Student: The target is the putative S-adenosyl-L-methionine-dependent methyltransferase TehB from Gammaproteobacteria: MSHIVIPSHWRVKRSTPFFTKDNIPPSLLTHHNTAEGIYGQICVMQGTVIFYGFADEQATEPEKRIVINAGEFAVSPPQYWHRVELSEDAQFNINFWSEKDHEGSKVMQQSKIHNQPIENLFEDTDR

The starting nanobody, numbered sequentially along its chain, is: EVQLVESGGGLVQPGGSLTLSCAASGFTFRRSQMAWYRQAPGKKRELVAGITLVGNTFYMDSVKGRFTISRDNAKNSVYLQMNSLRAEDTAVYYCARMPVGLRYLSPGNLSWGQGTLVTVSS

Predicted complex (target, then binder):
């Protein structure tokens, strides 16, 4: 089993403020990934965040679905295409970790293919 | 071994104040996200406040404006300043640690203290 562990000598490159459905950057709701060497730690303090992982940028169906409840967190590995959905009361933040001094300020990027929010996916009737 | 030791609980009148402290050891404190939870008799444990490793904070709605979470990395300590206390705040308060380096999902991997009792009585 692959086990993503952020080593003790790594440093936090960015720590976001807490996001809600009202202030979340739209890019997190569409396909995005983190830069090479950057791990994204999603920390949920209230409500629920659903993580959808994709095999590649072009994929329309997720290969992975992770429910992150209040008091829980999950780690997205570098360059892994994903997006999130929020419950109405969700509050969470993201810590971005890296081993090396990363000269660029950009820790993530949005897909150029899947860059429009997906309507009603949280309560999709297909599942 | 991870240790979280809460102190500062007690009996207080409505409208009063208390400061809770949590002394931490056995892990790299400055790399951990910290939180206070509480559990009232007959109720489930609930998140009260959280603080990131860079000092960003979160509060449950019922305590916003009354409670302040803070941390002191030099003393490996996290605090909860509780003002304008109400009877509904009566609970055992637990310090909790959210570690770094976990898998995609890590439900229930919080470390907990033993708790400190806060009683607000009129």
């Amino acid at each position: 089993m692959s086990h993503i562990v952020i080593p003790s000598h790594w440093r936090v490159k960015r720590s976001t403020p807490f996001f809600t459905k009202d202030n979340i950057p739209p890019s997190l709701l569409t396909h995005h990934n983190t830069a090479e060497g950057i791990y994204g730690q999603i920390c949920v303090m209230q409500g629920t965040v659903i993580f959808y992982g994709f095999a590649d940028e072009q994929a329309t169906e997720p290969e992975k679905r992770i429910v992150i409840n209040a008091g829980e967190f999950a780690v997205s590995p570098p360059q892994y295409w994903h997006r999130v959905e929020l419950s109405e009361d969700a509050q969470f933040n993201i810590n971005f970790w890296s081993e090396k001094d990363h000269e660029g300020s950009k820790v993530m990027q949005q897909s150029k293919i899947h860059n429009q929010p997906i309507e009603n996916l949280f309560e999709d009737t297909d599942r | 071994e991870v240790q979280l030791v809460e102190s500062g609980g007690g009996l207080v009148q409505p409208g009063g104040s208390l400061t809770l402290s949590c002394a931490a050891s056995g892990f790299t404190f400055r790399r951990s996200q910290m939180a206070w939870y509480r559990q009232a008799p007959g109720k489930k444990r609930e998140l009260v406040a959280g603080i990131t490793l860079v000092g960003n904070t979160f509060y449950m709605d019922s305590v916003k404006g009354r409670f302040t979470i803070s941390r002191d990395n030099a003393k490996n300590s996290v605090y909860l300043q509780m003002n304008s206390l109400r009877a509904e705040d009566t609970a055992v308060y637990y310090c909790a640690r959210m570690p770094v380096g976990l898998r995609y999902l890590s439900p229930g991997n919080l470390s907990w203290g033993q708790g400190t009792l806060v009683t607000v009585s009129s």

Tutor: None of these binders has been made or tested; structures and outcomes alike are predictions.

Student: Take V100I+Y104F in CDR3, where V100 grazes target I6 and Q41, and Y104 rests on target V75 and P77. Is predicted binding up, down, or flat?

Tutor: Flat, so the starting design remains our reference. I100 settles against target I6, but F104 keeps only P77, and binder P99 loses its packing with target F73. The gain and losses may cancel.

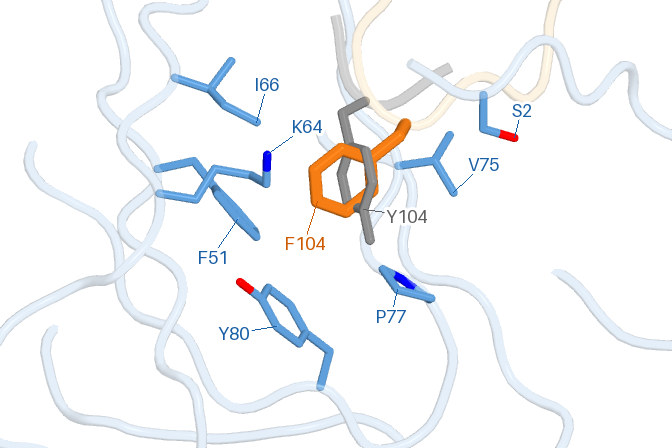
Y104F, with the old side chain gray, the new one orange, and target residues including V75 and P77 blue. Here and below, any dashes link polar atoms that lie close in one sampled model; the discussion ignores those that don't recur across predictions.

Student: In CDR3, P99 lies against target F73 and G101 skims target H3 through I6. Does P99M+G101I reduce the binder's hold?

Tutor: Yes, the predicted hold is reduced. No reliable pose emerges, so contacts cannot explain why.

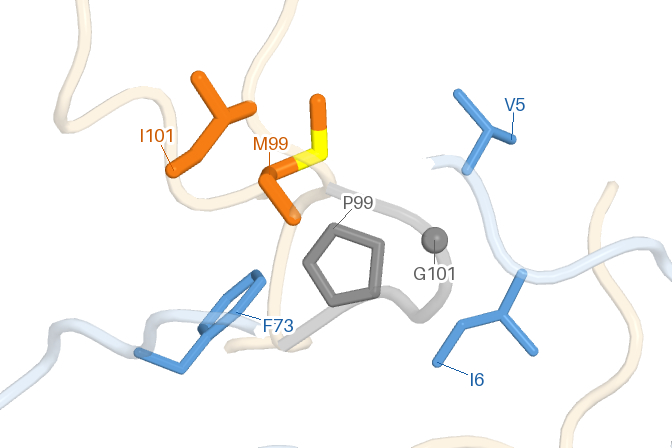
P99M+G101I beside target V5, I6 and F73.

Student: P99G+P107A replaces the CDR3 prolines touching target F73 and E72, respectively. True or false: it binds less well than the reference.

Tutor: False; it is predicted to bind about as well, and the reference stays. A107 keeps target E72, while G99 only brushes G71 and F73. Binder R103 loses its backbone hydrogen bond to target V75, perhaps offset by G101 and L102 engaging target I4.

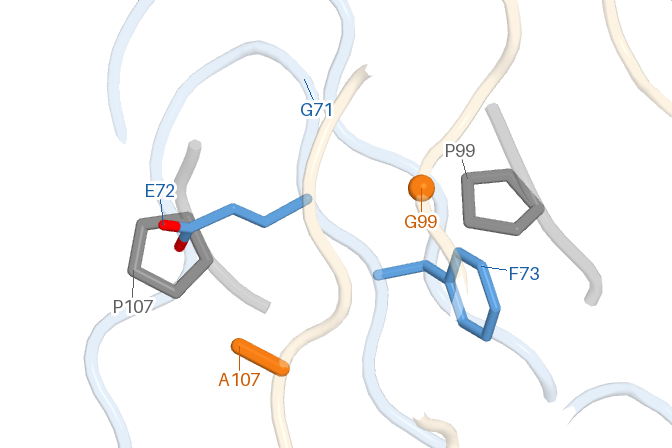
P99G+P107A beside target G71, E72 and F73.

Student: Y104A+S106R changes the tyrosine on target V75 and P77, and the serine whose backbone bonds to target F73. Up, down, or flat?

Tutor: Flat in the prediction, so neither is kept. A104 still meets target P77, suggesting the ring is dispensable. R106 only grazes target F73 and A74, and the bond to V75 disappears, but a new backbone bond from binder P99 to target Q41 may compensate.

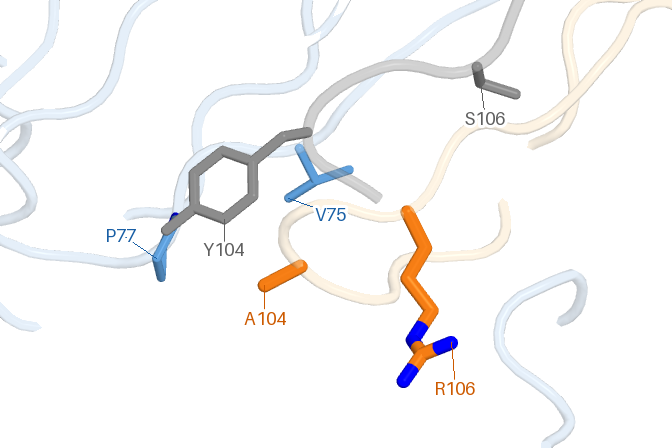
Y104A+S106R with target V75 and P77.

Student: F58 in CDR2 sits against target F18 and Q91, while N109 in CDR3 has no stable contact. Does F58Y+N109G loosen the hold?

Tutor: No, the modelled hold becomes firmer, and this variant becomes the reference. Y58 keeps both partners, G109 brushes target G71, and framework L47 gains target Q91. Tyrosine preserves aromatic packing while adding a polar group, and glycine may ease the loop's fit, but neither can be credited alone.

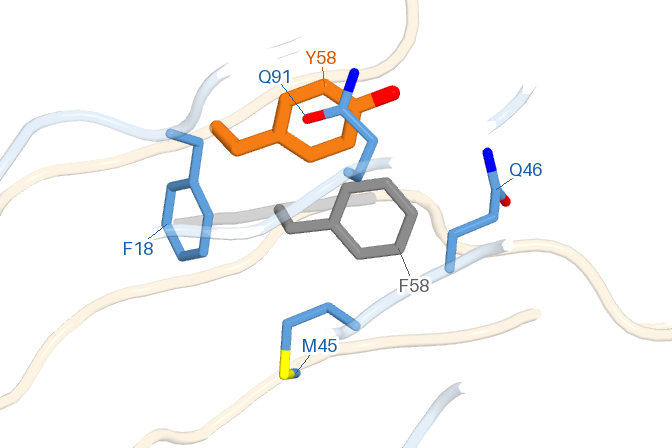
F58Y among target F18, M45, Q46 and Q91.

Student: Binder G101 now lightly touches target I4 through I6, Q41, F73 and V75. R103 lies on target H3 and shares a backbone bond with V75. True or false: G101I+R103L weakens binding.

Tutor: True, predicted binding is far worse, with no dependable pose. Glycine's many close neighbours suggest little room for branched isoleucine, though losing the arginine could also matter.

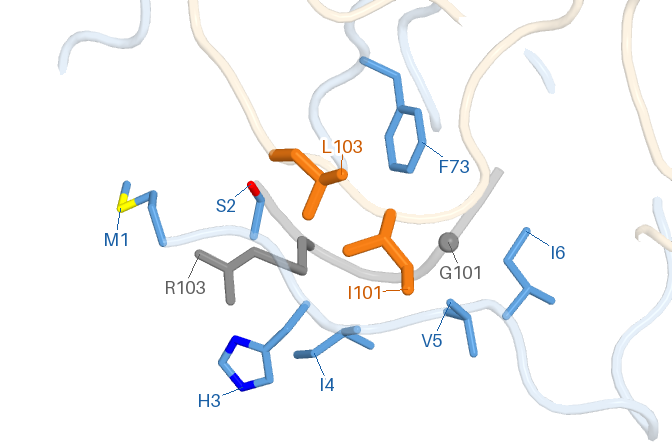
G101I+R103L with target M1 through I6 and F73.

Student: R103L+P107K replaces that same arginine and P107, which has no lasting contact in this reference. Up, down, or flat?

Tutor: Down, by prediction. L103 loses target H3 and V75 and merely grazes F73, while K107 finds no steady partner. The lost arginine contacts are the likelier cause.

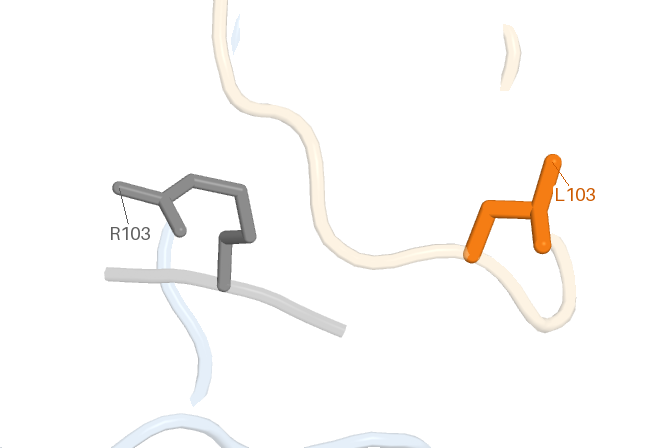
R103L, with no target residue near enough to draw.

Student: G101M+S106A replaces that closely surrounded glycine and a serine now just brushing target F73. Is the hold reduced?

Tutor: Yes, the computed hold is weaker. M101 retains only light contact with target V5 and I6, and A106 has no stable partner. Even a flexible side chain at 101 may displace the loop.

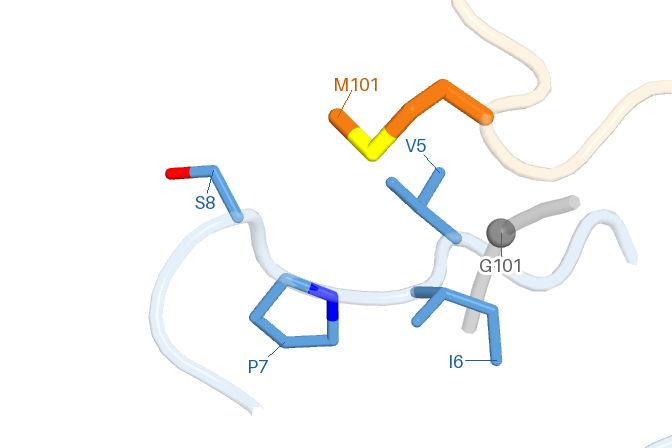
G101M beside target V5 through S8.

Student: G50Y+G101F+R103I+G109H changes binder 101 and 103 again, plus G50 in CDR2, which grazes target F18, and G109, which grazes target G71. True or false: it binds less well.

Tutor: True, and by a large predicted margin. There is no trustworthy pose to interpret, although replacing three glycines with rings could crowd the interface.

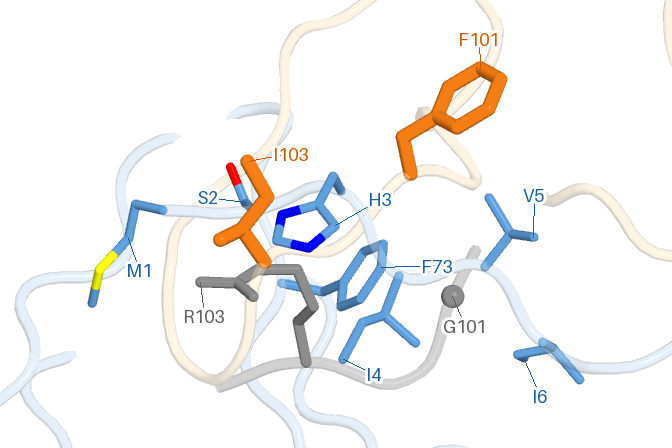
G101F and R103I with target M1 through I6 and F73.

Student: G50W+Y58D stays within CDR2, changing the glycine near target F18 and the tyrosine on F18 and Q91. Which way does binding go?

Tutor: Down in the prediction. W50 reaches target F18, M45, Q91 and F92, and binder V54 gains target V12, but D58 and framework L47 both lose Q91. The tryptophan's contacts may not repay swapping an aromatic ring for a charge beside hydrophobic F18.

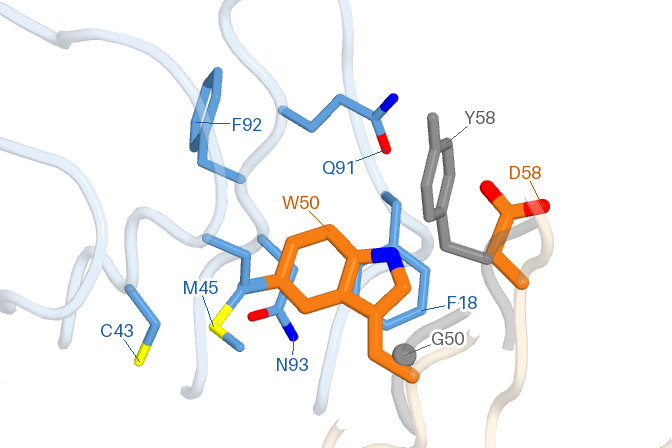
G50W+Y58D with target F18, M45, Q91 and F92.

Student: Binder L102 bonds to target I4 through the backbone and touches I6, W10 and V75, while L105 rests on target I66. R103 and G109 sit as before. Does L102I+R103T+L105F+G109D weaken the hold?

Tutor: Yes, it is expected to weaken. F105 nestles among target F51, K64, I66, P77 and Y80, and I102 meets H3 and W10, but the backbone bonds at 102 and 103 vanish. D109 also brings negative charge near target E72. Those costs probably outweigh the added packing.

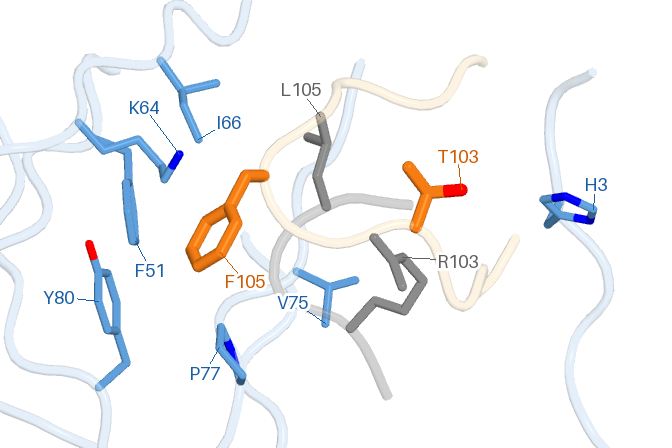
R103T and L105F with target residues including H3, F51, I66, V75 and Y80.

Student: T52S+L105S shrinks the CDR2 threonine on target F18 and the CDR3 leucine on target I66. True or false: binding falls below the reference.

Tutor: False; predicted binding improves, and both substitutions join the reference. S52 still lies against target F18, while S105 only skims I66, F73 and A74. The contacts do not explain the gain, though they suggest bulk at 105 is unnecessary.

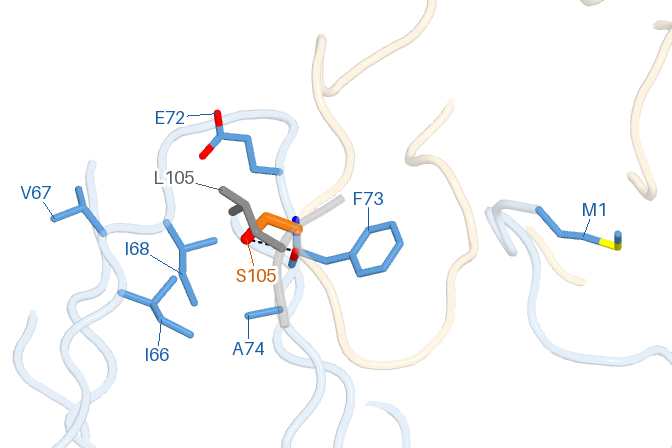
L105S near target I66, F73 and A74.

Student: A35W+G101L enlarges a CDR1 alanine that grazes target M45, and the glycine near target I4 through I6. Up, down, or flat?

Tutor: Far down, as modelled. W35 presses on target F18 and M45, L101 on V5, and binder L102 now meets target E72 and F73. That suggests the extra bulk forces CDR3 into a poorer arrangement.

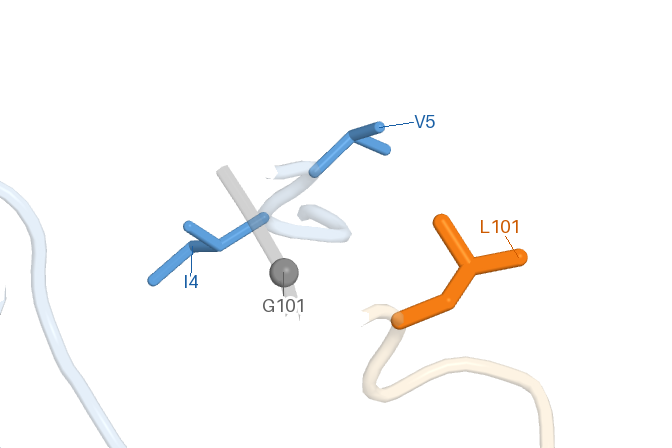
G101L beside target I4 and V5.

Student: N56 in CDR2 hydrogen-bonds to the backbone of target S15 and T16 and touches P17. Binder Y58, G101 and G109 keep their earlier partners. Does N56Y+Y58R+G101E+G109A reduce the hold?

Tutor: Yes, the predicted hold drops. Y56 lies along target T16 through F18 without those bonds, although R58 keeps its partners and adds a bond to Q91. E101 meets target H3 instead of its old neighbours, and A109 loses G71. Either the lost asparagine bonds or a disturbed CDR3 could be responsible.

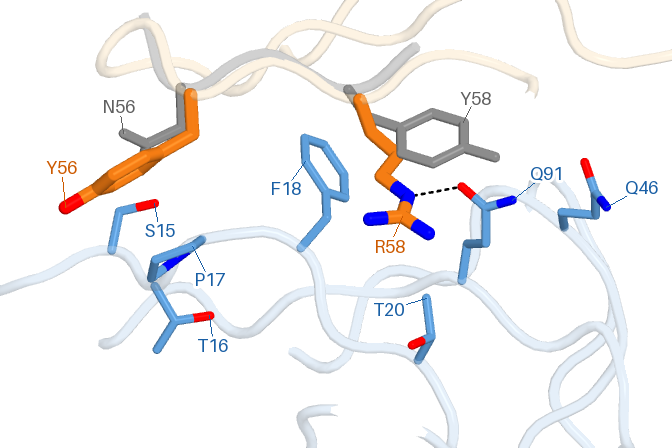
N56Y and Y58R with target S15 through F18 and Q91.

Student: A35S+S52K+Y58R+G109L alters light contacts with target M45 and G71, plus the CDR2 packing on target F18 and Q91. True or false: it binds less well.

Tutor: True, it is predicted to bind much less well. Without a credible pose the cause is uncertain, but two long, positive side chains may suit target F18 poorly.

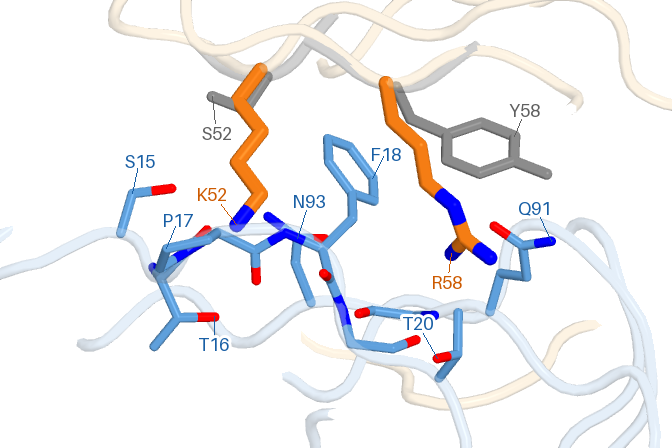
S52K and Y58R with target residues including F18 and Q91.

Student: L53 in CDR2 rests on target V12 and W97. In CDR3, L102 now touches target W10, Y104 skims F73 through V75, and P107 has no steady partner. Is L53K+L102R+Y104L+P107K up, down, or flat?

Tutor: Up in the prediction, making it the new reference. R102 lies along target I4, I6, P7, S8 and W97, with backbone bonds to V5 and I6. L104 touches target V5 and pairs its backbone with H3 and V75. Binder G101 and S105 gain bonds to target Q41 and S2, respectively. Meanwhile K53 keeps only target V12, K107 brushes M1, and binder R31 loses its bond to target P7. Closer backbone pairing with the target's N-terminal stretch plausibly drives the gain, but no substitution is isolated.

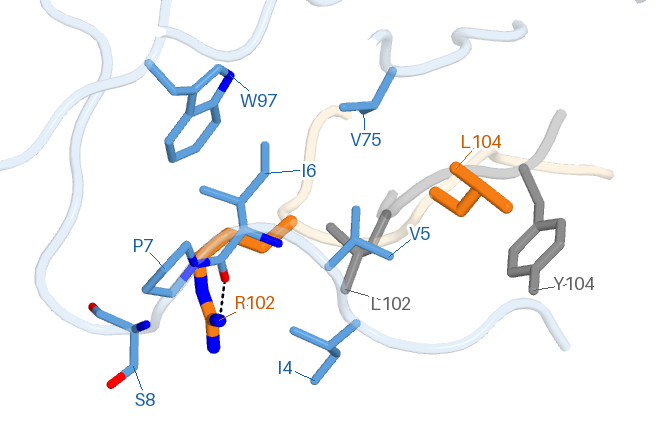
L102R and Y104L with target I4 through S8, V75 and W97.

Student: Which design is best overall?

Tutor: That one, carrying T52S+L53K+F58Y+L102R+Y104L+L105S+P107K+N109G. Its predicted binding is far better than the starting design's, with moderate confidence in the interface: EVQLVESGGGLVQPGGSLTLSCAASGFTFRRSQMAWYRQAPGKKRELVAGISKVGNTYYMDSVKGRFTISRDNAKNSVYLQMNSLRAEDTAVYYCARMPVGRRLSSKGGLSWGQGTLVTVSS

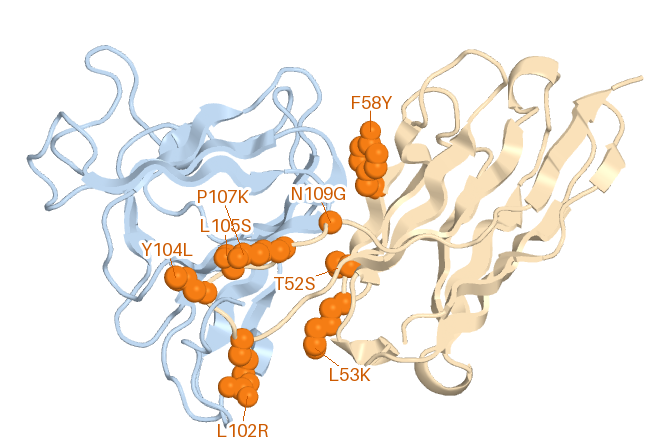
The final complex, with the target pale blue, the binder pale orange, and side chains that differ from the start as orange spheres.

Student: What does this target want from a binder?

Tutor: The predictions favor a CDR3 whose backbone bonds to the target's N-terminal stretch and to F73 and V75. The best arrangement has long arginines at 102 and 103, leucine at 104 and small residues at 105 and 109, with hydrophobic M98 covering target C43 through M45 and G71 through F73. In CDR2, they favor small S52 and aromatic Y58 against target F18, and polar N56 bonding to the backbone of target S15 and T16.

They argue for keeping binder G101 and R103, since every variant replacing either fares worse, though always alongside other substitutions. With the same caution, they discourage bulky rings at binder 35 and 50, charges beside target F18, and an acidic residue near target E72. Extra packing appears to be a poor trade when it costs backbone hydrogen bonds.